Q: The target is a LysR family transcriptional regulator from Chloroflexota, with this sequence: MTNEAAGRIFSGVINSALEAVRAASVATQKAEKQIEAFATFAMFDPTTGDESGAPNVTVKEMKTALAVAKTSSFTEAAKGLGMSQPGLSRQIQRVEKAYGINLFYRRSAGAEVTPGGSLVLEAFSDALNALARSFEAATKLS

The starting binder is a nanobody: QVQLVESGGGLVQVGGSLRLSCVVSGSLRSLGEMGWYRQAPGKRREMVADITYGGDTDYAGSVKGRFTISRDNAKKTSYLQMNNVKPEDTGVYYCRLFYARSYWGQGTQVTVSS

Where do they meet?

A: At a mostly helical site, where target residues K63 to K70 lie alongside the stretch from S118 to E136. The binder's E33 and D50 form salt bridges with target K70, while its third binding loop, CDR3, reaches target L66, A69, L121 and the acidic E122 and D126. Numbering runs sequentially along each chain and follows no antibody scheme. Every structure and effect on binding here is computed rather than measured.

Q: What happens with D50G, Y53R, G54P and F98W together in the binder?

A: This variant ranks worse, so the starting sequence remains the working design. In CDR2, the edits remove the acid that pairs with target K70, replace a ring resting on target N129 and R133, and put a rigid proline in place of glycine. In CDR3, they enlarge the ring lying against target L66, A69 and K70. No reliable pose emerges, and no single edit can be blamed.

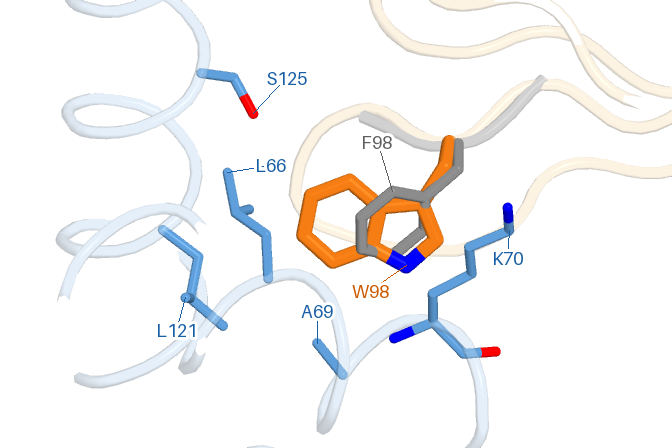
F98W overlaid on the earlier pose, with the old side chain gray, the new one orange, and target residues including L66, A69 and K70 blue. Only one of the repeated predictions is pictured each time, with dashes for its possible hydrogen bonds; the text follows the consensus of the predictions, so the two can differ.

Q: What about S30N, G54F, Y99R and A100S?

A: The combination is predicted to stabilize the complex and becomes the working design. Where G54 only grazes target A132, F54 covers K63, L131, A132 and F135, a largely hydrophobic patch suited to an aromatic ring. R99 trades tyrosine's hydrogen bond to target D126 for salt bridges with both E122 and D126. S100 keeps alanine's packing and adds a hydrogen bond to target E122. In CDR1, N30 hydrogen-bonds to target R133, where serine bonds to N129.

Elsewhere, binder Y53 gains contacts with target S125 and L128, while binder R29 loses its salt bridge to E122. Since the edits arrive together, the credit stays with the group.

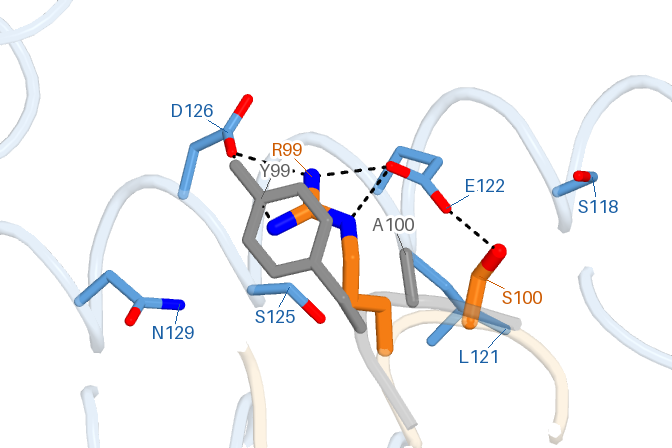
A100S and Y99R near target S118, L121, E122 and D126.

Q: How does Y53F fare?

A: It ranks about the same and is not kept. Without its hydroxyl, this CDR2 ring loses the hydrogen bond to target S125, but it still lies against L128 and N129 and also touches L66 and S125. The hydrogen bond may be worth little, or the packing may make up for it.

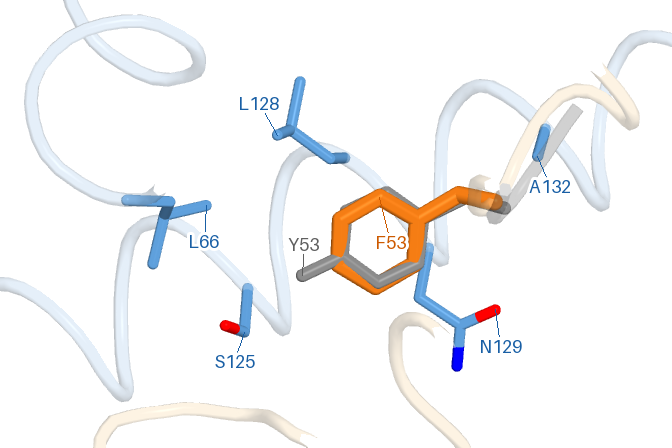
Y53F among target L66, S125, L128 and N129.

Q: And F98S, in CDR3?

A: That edit is predicted to destabilize the complex, so F98 stays. Phenylalanine rests on target L66, A69 and K70, and a small polar serine probably cannot cover their hydrocarbon surfaces. The variant's placement is too uncertain to show what serine touches.

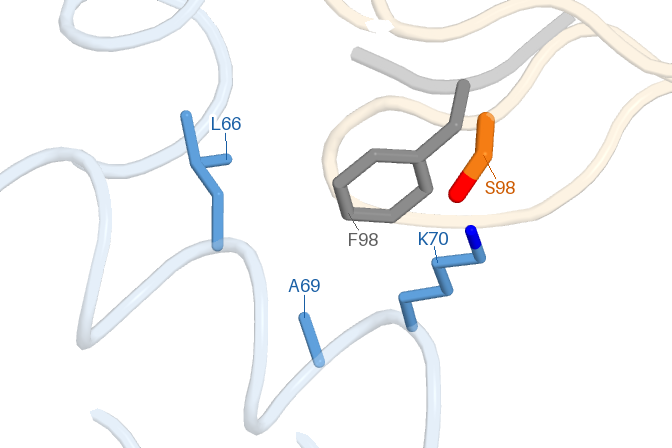
F98S beside target L66, A69 and K70.

Q: What does S100G do in the same loop?

A: It ranks worse, and the working design keeps S100. Serine sits against target L121 and E122 and hydrogen-bonds to the latter. Glycine removes the side chain and makes the backbone more flexible. Either could matter, though there is no dependable pose to tell them apart.

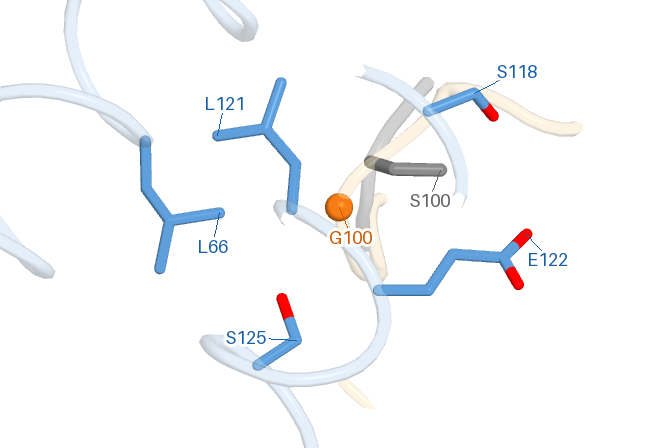
S100G near target S118, L121 and E122.

Q: How about R99H?

A: The variant ranks worse and is set aside. Histidine preserves the packing on target E122 and S125 and forms hydrogen bonds with S125 and D126. However, arginine's salt bridges to E122 and D126 disappear, as does the hydrogen bond from binder S100 to E122. A mostly neutral ring seems a poorer partner for these acids than a long, positively charged side chain.

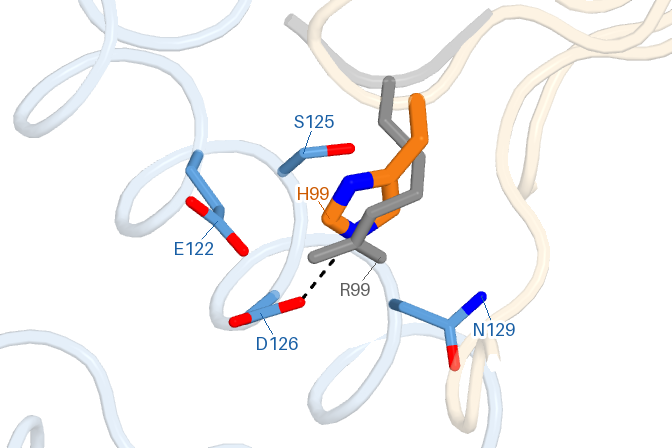
R99H with target E122, S125 and D126.

Q: What comes of F98R?

A: It is predicted to destabilize the complex greatly and is dropped. No trustworthy pose results, but the position faces target L66, A69 and K70. A plausible reading is that arginine brings a positive charge next to both nonpolar side chains and a like-charged lysine.

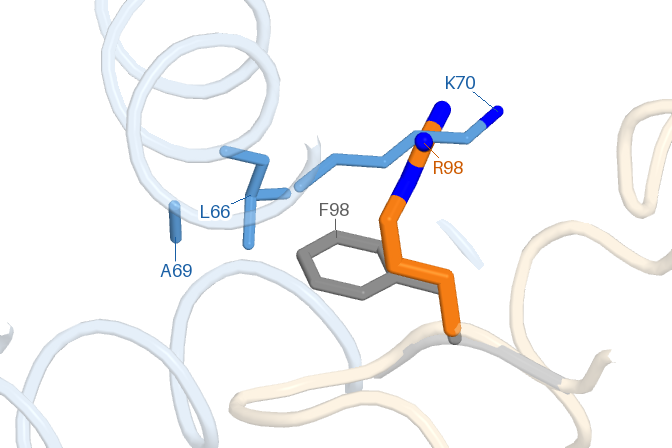
F98R overlaid on the earlier pose, beside target L66, A69 and K70.

Q: And F98I?

A: This variant ranks far better and becomes the working design. Isoleucine touches only target K70, giving up the ring's contacts with L66 and A69. Around it, binder E33 regains packing against K70, binder S100 adds a backbone hydrogen bond to target E122, and binder R96 no longer presses its positive charge close to K70. Binder F54 loses contact with target F135.

Isoleucine's own contacts do not explain so large a gain. A compact hydrophobic side chain may let its neighbours settle more favorably.

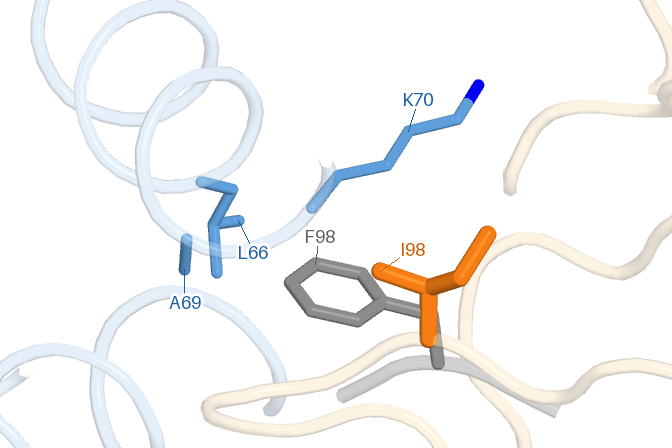
F98I next to target L66, A69 and K70.

Q: What about L31Q, E33Y, R96Y and R99N together?

A: They rank far worse, and none is carried forward. The edits remove the charges that pair binder E33 with target K70 and binder R99 with target E122 and D126. They also replace R96, which hydrogen-bonds to the backbone of K70, and L31, which has a backbone hydrogen bond with target N129. Lost charge pairing is a reasonable suspect, but the edits are not separated and the variant cannot be placed reliably.

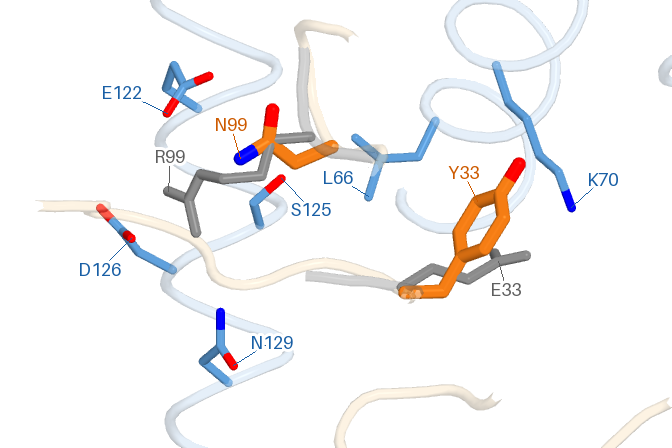
R99N and E33Y overlaid on the earlier pose, near target K70, E122 and D126.

Q: And the combination of L31F, E33D, D50L and R99K?

A: It is predicted to destabilize the complex sharply, leaving the working design unchanged. E33D and R99K keep their charges but shorten their reach toward target K70 and the acidic pair, respectively. D50L removes another partner of K70, and L31F adds bulk to CDR1 near target N129. With no convincing pose, it remains open whether the charge-preserving edits would be tolerated alone.

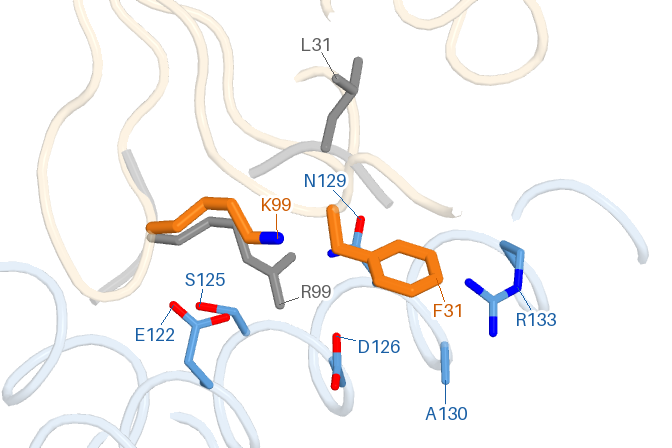
R99K and L31F overlaid on the earlier pose, near target E122, D126, N129 and R133.

Q: How does D50Y do?

A: It ranks worse, so D50 stays. This CDR2 aspartate forms a salt bridge with target K70, whereas tyrosine finds no consistent contact with the target. The edit appears to give up a charge pair for nothing in return.

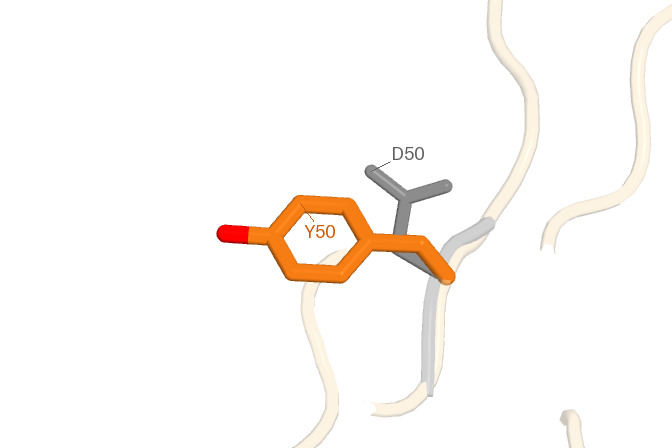
D50Y, with the old binder overlaid on the new pose.

Q: What is the effect of R99L?

A: The variant ranks far worse and is discarded. Leucine cannot reproduce arginine's salt bridges with target E122 and D126, nor offer side-chain hydrogen bonds as histidine does. Its pose is unresolved, but the two single edits together suggest that this spot favors a positive charge.

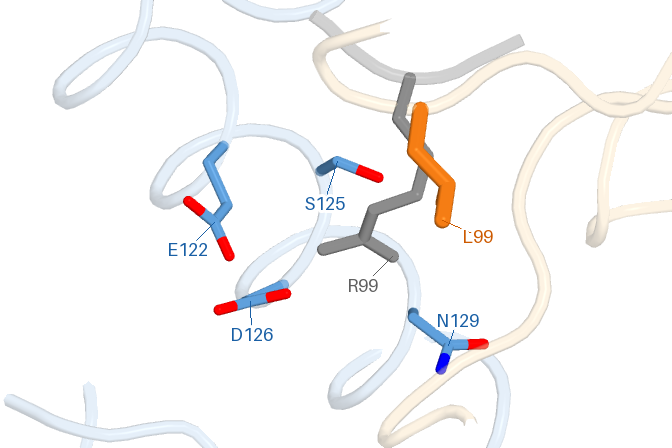
R99L facing target E122, S125 and D126.

Q: And S100I?

A: It is predicted to destabilize the complex strongly, so serine is retained. In the working design, S100 nestles against target S118, L121 and E122, hydrogen-bonding to S118 and E122. Isoleucine lacks the hydroxyl and may be too bulky for the space, although no firm pose confirms this.

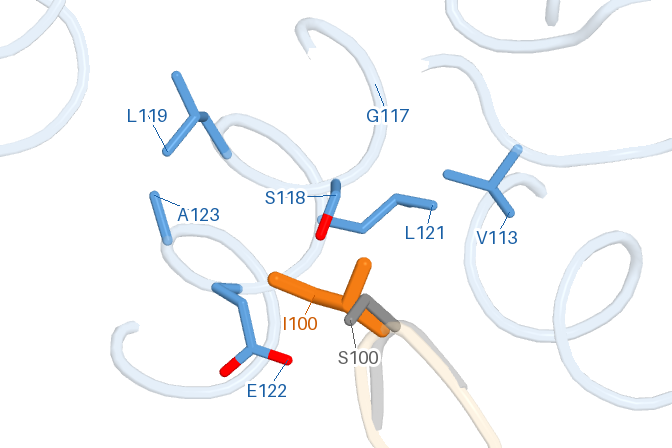
S100I overlaid on the earlier pose, among target S118, L121 and E122.

Q: What happens with I98Y?

A: It ranks far worse, and I98 remains. Isoleucine leans on target K70, while the tyrosine variant has no settled placement. Bringing back a large ring, now with a polar tip, may undo the fit gained when isoleucine replaces phenylalanine.

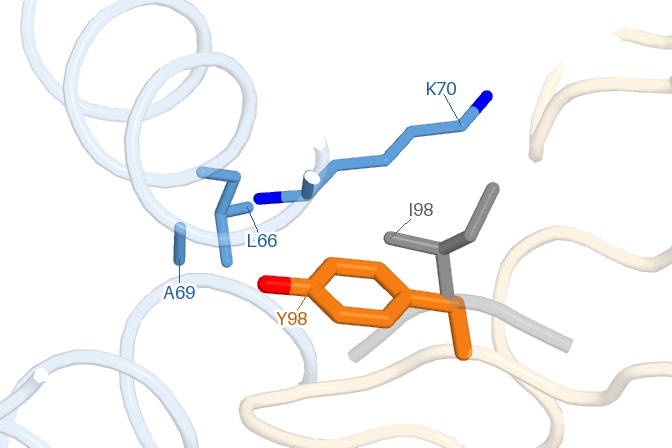
I98Y beside target L66, A69 and K70.

Q: How about Y53I?

A: This edit is predicted to stabilize the complex and joins the working design. Isoleucine keeps the packing on target L128 and N129 but gives up tyrosine's contacts with L66 and S125, including the hydrogen bond. As with Y53F, that bond looks dispensable. The contacts alone do not explain the improvement, though a smaller hydrophobic side chain may fit more easily against the helix.

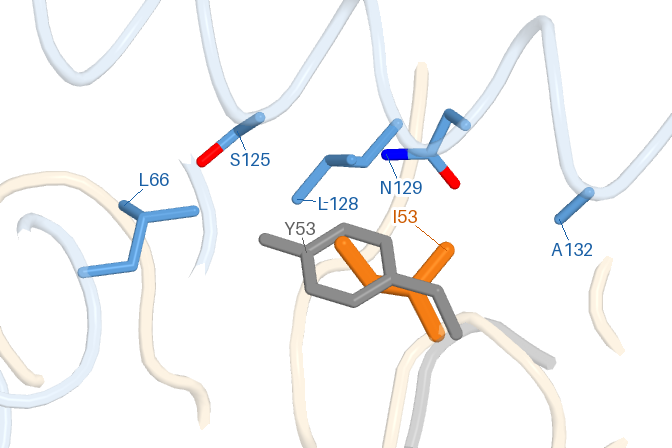
Y53I among target L66, S125, L128 and N129.

Q: Which design comes out best overall?

A: The one carrying S30N, Y53I, G54F, F98I, Y99R and A100S. It ranks far better than the start, and its interface is predicted with moderate confidence. Its sequence is: QVQLVESGGGLVQVGGSLRLSCVVSGSLRNLGEMGWYRQAPGKRREMVADITIFGDTDYAGSVKGRFTISRDNAKKTSYLQMNNVKPEDTGVYYCRLIRSRSYWGQGTQVTVSS

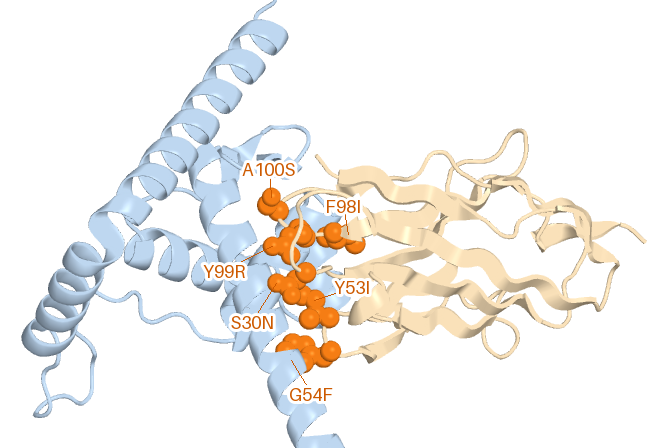
The whole final complex, with the target pale blue, the binder pale orange, and side chains that differ from the start as orange spheres.

Q: What does this target want from a binder?

A: The predictions favor complementary charges at two places: binder R99 against target E122 and D126, and binder E33 and D50 around target K70. Single edits support R99 and D50, whereas E33 changes only in combinations.

They also favor compact hydrophobic side chains at binder positions 98 and 53, where isoleucine outranks the original aromatic residues, and a small hydrogen-bonding serine at 100. Binder F54 covers the hydrophobic patch around target L131 and F135, and binder N30 bonds to target R133, though neither contribution is isolated.

The changes to avoid in the binder are removing the charge at 50 or 99, placing serine, arginine or a large ring at 98, and either stripping the side chain at 100 or making it bulky and nonpolar.